How does a helical binder grip a surface that offers so little grease? This site on an actinomycete DUF3515 family protein pairs a short helix, carrying small residues and positive charges, with polar loops whose hydrogen-bonding groups need partners once covered.

Target: MKFLKLSFLVLPLLLSGCSATVHLQPAEEANSGTCAKLQVRLPDTLDGLGLRTTDAQSTAAWGEPAAVLYRCGLPEVKLSTLKCVTSEGVDWLVDDSAAPSYRFITFGRNPASEVIIDSNKAVGVNVLDQLASTFKLQPATANCG

Starting 82-residue minibinder: KILLNMTKEEIIELAKEVIEIFGKKLEEKKKELSEEEIEIYERRFNQYVNQLENSLEVDFSDEDLAEILEYFIKQFARLLFQ

Predicted structure:
């Protein structure tokens, strides 16, 4: 009885430390070599949130529950009516239509990358600032404005 | 790390060997898998191979290619040894 009760207590605690895989859909050009280069340069931590396992090519997620989602391989955008912001030298298109979930798409980089940020769980400017060194590895082909 | 001192030609040759070795491991792994699992494992393996091959065609530095190859070796190992 004592050993069985202790075993049941220890077992749930060990299992609670596991993170489920984040299910995502790959972007159109997720199989590009450029997306592989970006993937290897993604930070292990964003805004204090840890990197998680995903099940789609050229994707990433941080936090539990997931607060930041990343996909590489979207069609390049060099012209848009969306608001543009610059973070540490990287230009982003901002789609705030699903706030407090914000969608950011790199401007003038081929292929484009998408970052979706839940503003209740992460500070958007911190996330984009910390990702900037990764996206600077792609040459800018256009600037906002 | 060990791959960081390789030339592009050496990295390309190693990548071909890596694909062949893990391809054989995939065929061995499939003997343990259901039909549904086989489809998942083959898709993931083929995605990794395709992206690695596409990376070899880009004019990356030797350092970048080495890091990319190391990344795919890790992904193949995670797929086939877990």
């Amino acid at each position: 009885m004592k050993f069985l009760k202790l075993s049941f207590l220890v077992l749930p605690l060990l299992l609670s430390g596991c993170s489920a895989t984040v299910h995502l859909q790959p972007a159109e050009e997720a199989n590009s070599g450029t997306c592989a280069k970006l993937q290897v340069r993604l930070p292990d931590t964003l805004d204090g949130l840890g990197l998680r396992t995903t099940d789609a090519q050229s994707t990433a997620a941080w936090g539990e529950p997931a607060a930041v989602l990343y996909r590489c391989g979207l069609p390049e955008v060099k012209l848009s009516t969306l608001k543009c912001v610059t973070s540490e030298g990287v230009d982003w298109l901002v789609d705030d239509s699903a706030a407090p979930s914000y969608r950011f798409i790199t401007f003038g980089r081929n292929p484009a990358s998408e970052v979706i940020i839940d503003s209740n769980k992460a500070v958007g400017v911190n996330v984009l600032d910390q990702l900037a060194s990764t996206f600077k590895l792609q040459p800018a082909t256009a600037n906002c404005g | 790390k060990i791959l960081l001192n390789m030339t592009k030609e050496e990295i390309i040759e190693l990548a071909k060997e890596v694909i062949e070795i893990f391809g054989k491991k995939l065929e061995e792994k499939k003997k343990e898998l259901s039909e549904e699992e086989i489809e998942i494992y083959e898709r993931r393996f083929n995605q990794y191979v395709n992206q690695l091959e596409n990376s070899l065609e880009v004019d990356f530095s030797d350092e970048d290619l080495a890091e990319i190859l190391e990344y795919f070796i890790k992904q193949f190992a995670r797929l086939l040894f877990q």

All structures here are modeled, so read every effect on binding as a prediction. Each step alters the incumbent, the best design so far.

## Step 1: Around the polar loops

Is the Y48S+Q51E+F60R+E67M variant predicted to bind more strongly?

Result: No, far more weakly, with no reliable pose. The binder's Q51 hydrogen-bonds to target Q57, S58 and the backbone of A30 and S32; glutamate cannot act as its donor. F60's packing and E67's salt bridge are also disturbed, so blame is uncertain.

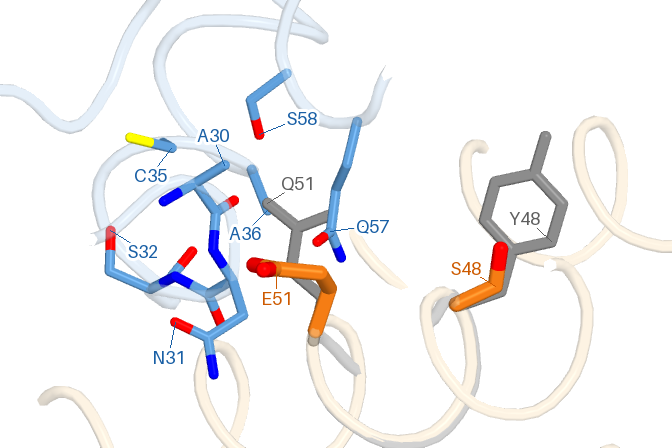
Q51E and Y48S overlaid on the earlier pose near target N31, S32 and Q57, with old side chains gray, new ones orange and target residues blue. The close-ups each come from a single predicted structure, whose polar contacts are dashed; a bond that most other predictions lack is treated as absent in the text.

## Step 2: Both contact helices

Is R44Q+Q47F+D64E+E67S bad news for predicted binding?

Result: Yes, very bad; no pose is trustworthy. In the incumbent, R44 and Q47 meet target D55 and Q57, while D64 and E67 pair with target R41. Losing one acid and lengthening the other may spoil that pairing.

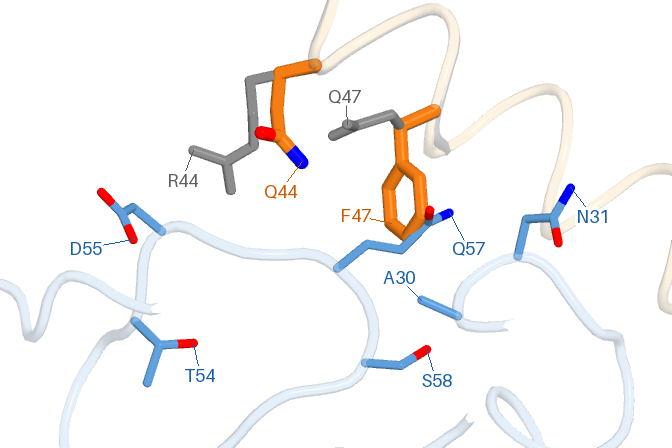
R44Q and Q47F overlaid on the earlier pose near target D55 and Q57.

## Step 3: Positions 54 and 68

Following N54Y+I68V, how does predicted binding compare?

Result: It is far worse, and the placement is uncertain. Bulky tyrosine replaces an asparagine bonded to the target's N31 backbone, and valine shortens a side chain resting on target A36 and K37. Either could matter.

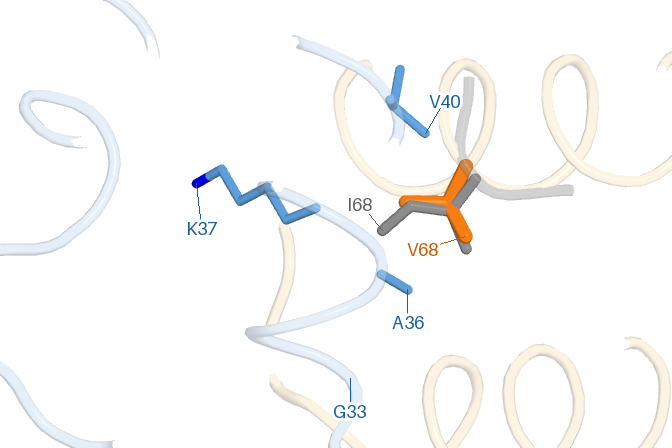
I68V beside target A36, K37 and V40.

## Step 4: Position 44

Does R44I strengthen or weaken the modeled complex?

Result: It strengthens it, and becomes the incumbent. Arginine on the binder's second helix lies against target D55, whereas isoleucine makes no lasting contact. The contacts do not explain the gain.

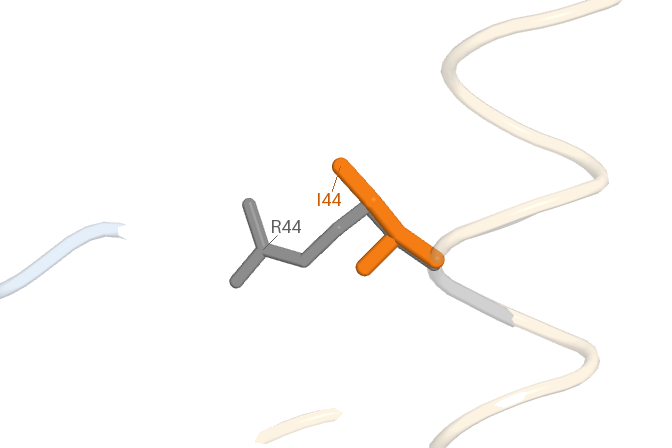
R44I, with the old binder overlaid on the new pose and no target residue close enough to draw.

## Step 5: The third helix

Would D64N+A77S+R78Y+F81Y be expected to bind better or worse?

Result: Far worse, without a dependable pose. Neutral asparagine cannot keep D64's salt bridges to target K37 and R41. That is a plausible cause, since the other positions have little or no target contact.

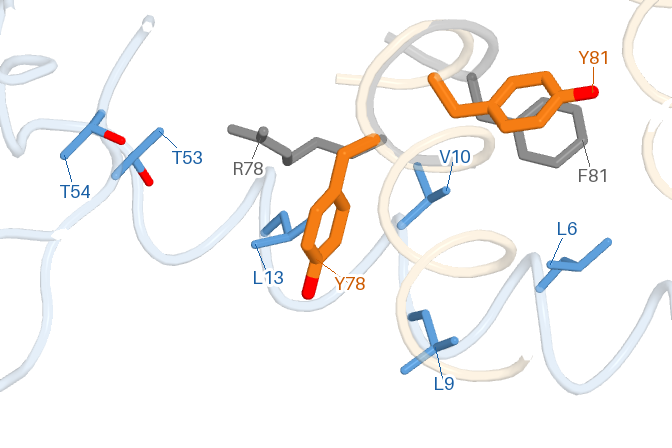
R78Y and F81Y overlaid on the earlier pose near target L13, T53 and T54.

## Step 6: Position 78

Is R78Q predicted to bind more strongly?

Result: No, it appears comparable, and the incumbent stays. The binder's arginine only grazes target T53, so glutamine, which makes no steady contact, seems to give up little.

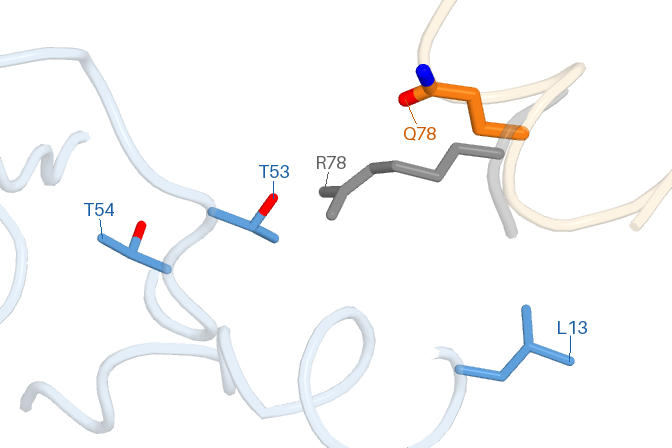
R78Q near target T53 and T54.

## Step 7: Across three helices

Does F22I+S55D+E67I+F72L spell trouble for predicted binding?

Result: Yes, serious trouble; the model finds no convincing pose. The binder loses the acid pairing with target R41 and the ring on A36, and gains a charge beside G33. Their effects cannot be separated.

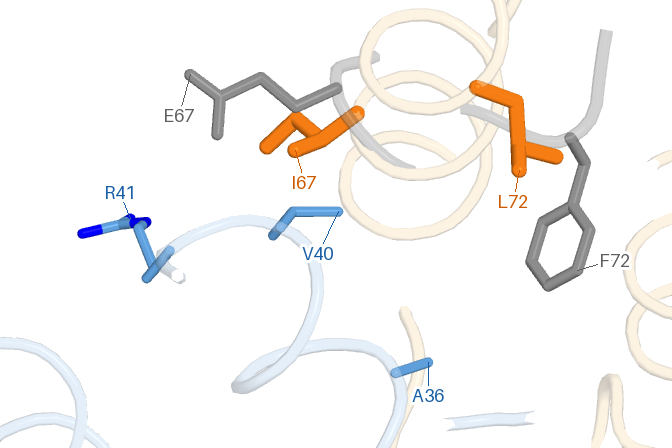
E67I and F72L near target A36, V40 and R41.

## Step 8: The first helix

After E32S, where does predicted binding stand?

Result: About level, so the incumbent remains. Neither glutamate nor serine at this binder position holds a target contact, which fits the indifference.

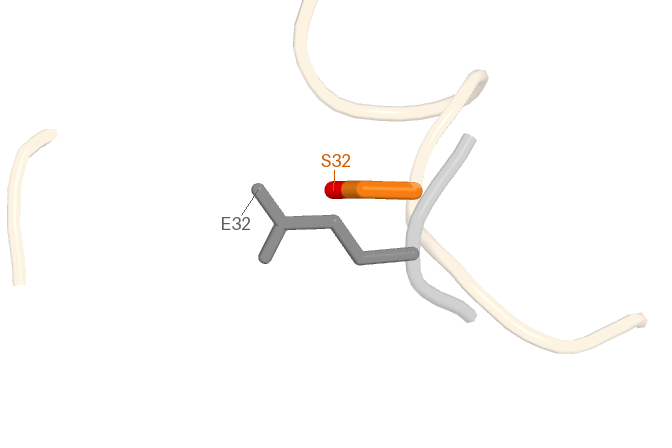
E32S, with no target residue close enough to draw.

## Step 9: Around the target's glycine

Does Y48H+S55A+V58L+Q75E strengthen or weaken the predicted complex?

Result: It strengthens it, and all four substitutions carry forward. Binder positions 55 and 58 go from brushing target G33 to packing against it. Glycine has no side chain, so a methyl and a longer leucine may cover its backbone well. H48 and E75 make no steady contact, but no substitution is tested alone.

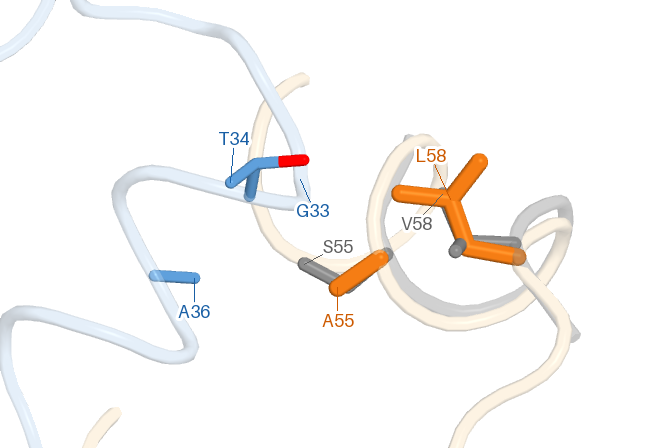
S55A and V58L beside target G33, T34 and A36.

## Step 10: Around the binder's loop

Should N54Q+L58M+D64L+Y71I bind better or worse, by prediction?

Result: Far worse, with no credible pose. Leucine cannot replace D64's salt bridges, and isoleucine lacks the ring that Y71 lays on target Q39 and V40. The contacts with target N31 and G33 are also at risk.

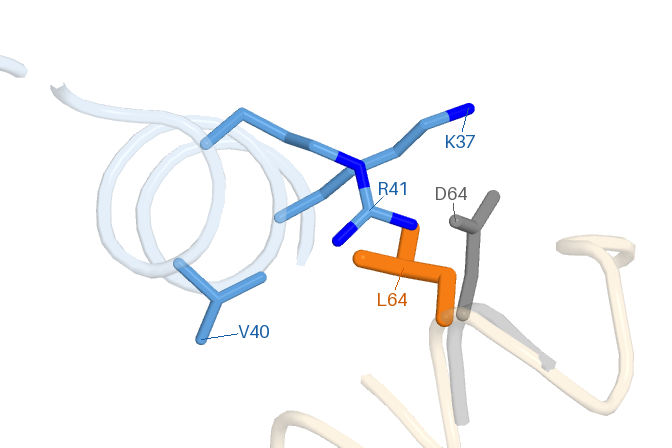
D64L overlaid on the earlier pose near target K37, V40 and R41.

## Step 11: Positions 72 and 78

Is F72Q+R78Q predicted to bind more strongly?

Result: No, more weakly. Polar Q72 abandons the packing on target A36, and Q78 loses a faint touch on T53 and T54. Binder N50 and Q51 also lose hydrogen bonds. Since R78Q alone was neutral earlier, the missing ring is the likelier cause.

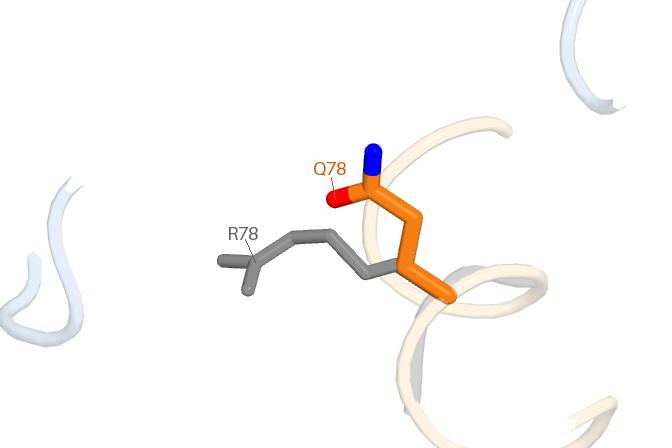
R78Q, with the old binder overlaid on the new pose and no target residue close enough to draw.

## Step 12: Positions 15 and 78

Is A15S+R78Q bad news for modeled binding?

Result: Yes, it is worse. Binder position 15 touches no target residue, yet Q51 loses its bond to target Q57 and F72 leaves A36. Serine, a poorer helix former, may shift the fold, though R78's light contact also disappears.

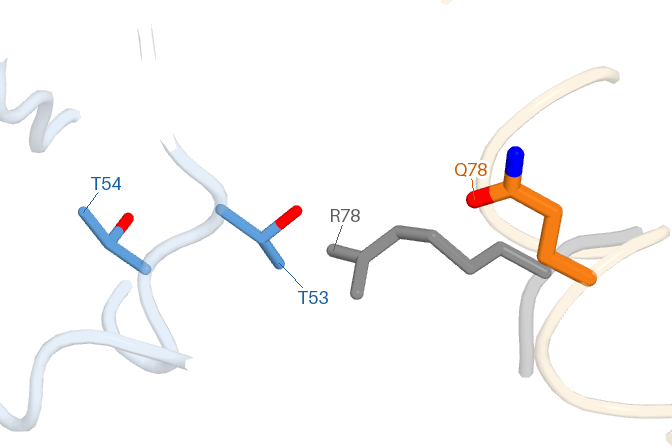
R78Q beside target T53 and T54.

## Step 13: The second helix

Following I44R+N50A, how does predicted binding compare?

Result: It is better, giving a new incumbent. The restored R44 hydrogen-bonds to the target's D55 backbone and packs on A56, while A50 gives up a hydrogen bond to N31. Binder H48 now bonds to target Q57 and R78 to the T54 backbone, although Q47 and Q51 each loosen their hold on Q57.

Why might arginine suit a position where removing it helped? Its surroundings have changed, perhaps letting it reach the backbone, but its effect cannot be separated from N50A.

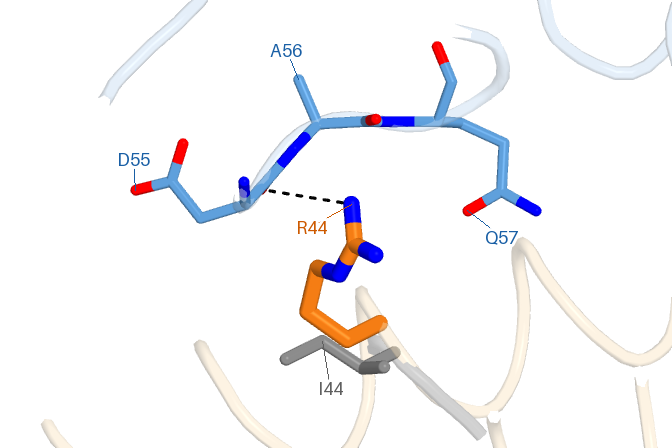
I44R beside target D55, A56 and Q57.

## Step 14: Scattered positions

Does I2P+E17K+Y41V+R78Q strengthen or weaken the computed complex?

Result: It weakens it greatly, leaving no reliable pose. Only R78 contacts the target beforehand, at T53 and T54. The other substitutions might disturb the binder's fold; contacts alone leave this unexplained.

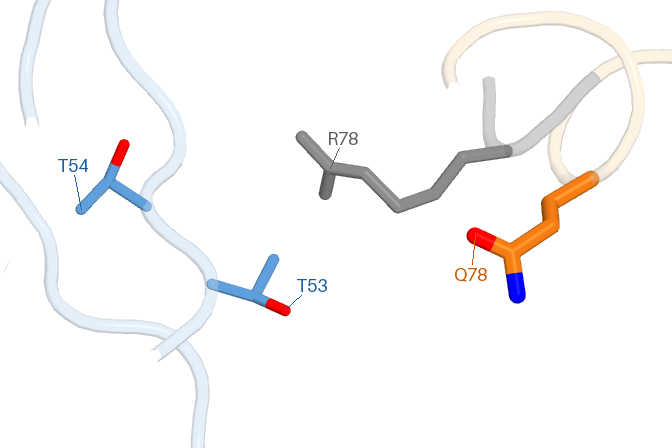
R78Q overlaid on the earlier pose near target T53 and T54.

## Step 15: Position 60

Would F60Y be expected to bind better or worse?

Result: Neither, and it is not kept. Tyrosine in the binder's loop still packs on target K37 but leaves G33, while binder Q47 gains contact with N31. Either ring seems able to cover lysine's hydrocarbon stem.

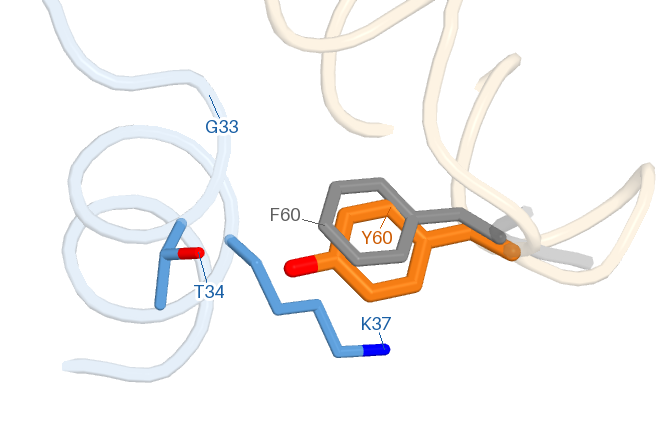
F60Y near target G33, T34 and K37.

## Step 16: Positions 48 and 55

Is H48E+A55E predicted to bind more strongly?

Result: No, far more weakly, with no settled pose. Glutamate replaces both the histidine bonded to target Q57 and the methyl against G33. Crowding a charge against that glycine may be costly, as S55D also hints, though neither acid is tested alone.

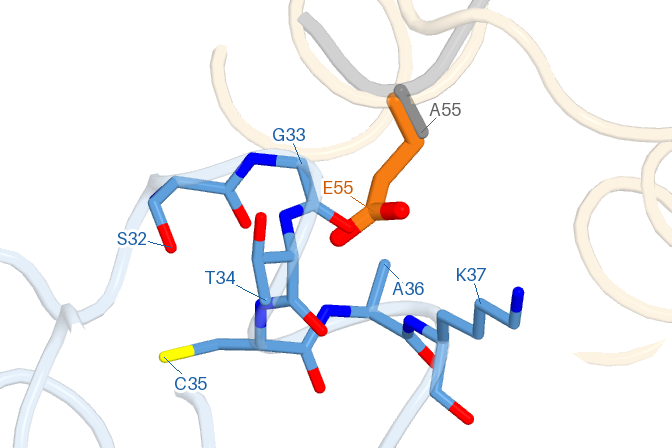
A55E overlaid on the earlier pose near target G33, T34 and A36.

## Step 17: A ring at position 78

Is R78W bad news for predicted binding?

Result: Neither good nor bad, so arginine stays. Tryptophan keeps the packing on target T53 without the hydrogen bond to T54's backbone. That bond appears dispensable, or the broad ring compensates.

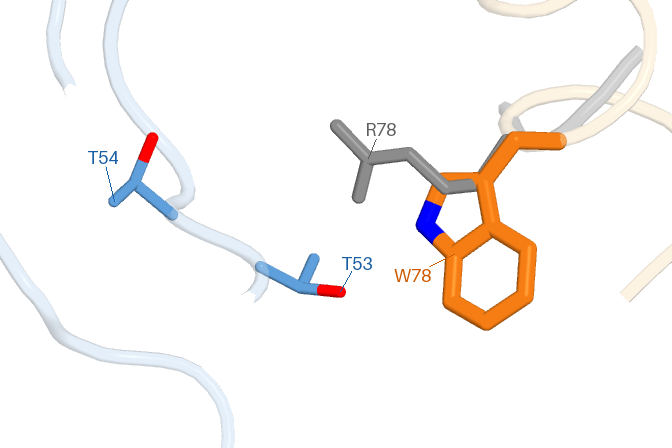
R78W beside target T53 and T54.

## What does this target want?

The best design comes from step 13 and is predicted to bind far better than the start. It carries Y48H+N50A+S55A+V58L+Q75E, with R44 restored.

Final sequence: KILLNMTKEEIIELAKEVIEIFGKKLEEKKKELSEEEIEIYERRFNQHVAQLENALELDFSDEDLAEILEYFIKEFARLLFQ

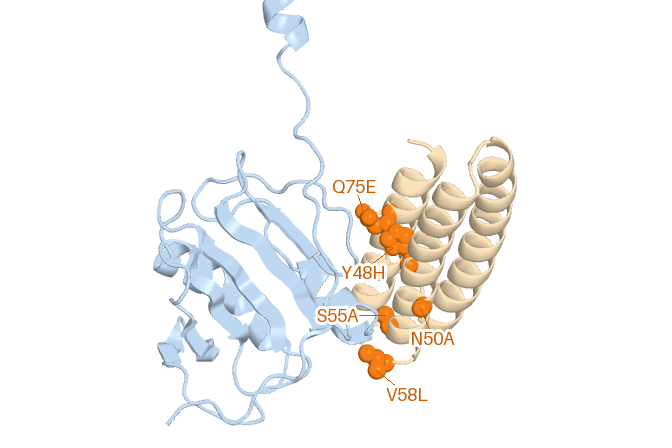
The whole final complex, with the target pale blue, the binder pale orange and side chains differing from the start as orange spheres.

The predictions favor hydrogen-bonding side chains facing the target's loops: binder Q51 at the center, N54 at target N31, H48 at Q57 and R44 at the D55 backbone. Against the target's helix they favor close packing: A55 and L58 on G33, an aromatic at binder position 60 on K37, and I68, Y71 and F72 across A36, Q39 and V40. The binder's acids D64 and E67 complement target K37 and R41, while its position 78 tolerates some variety.

They argue against acids at binder positions 51 and 55, removing the charges at 64 and 67, and a polar residue at 72. These warnings come from combined substitutions, so each remains an inference.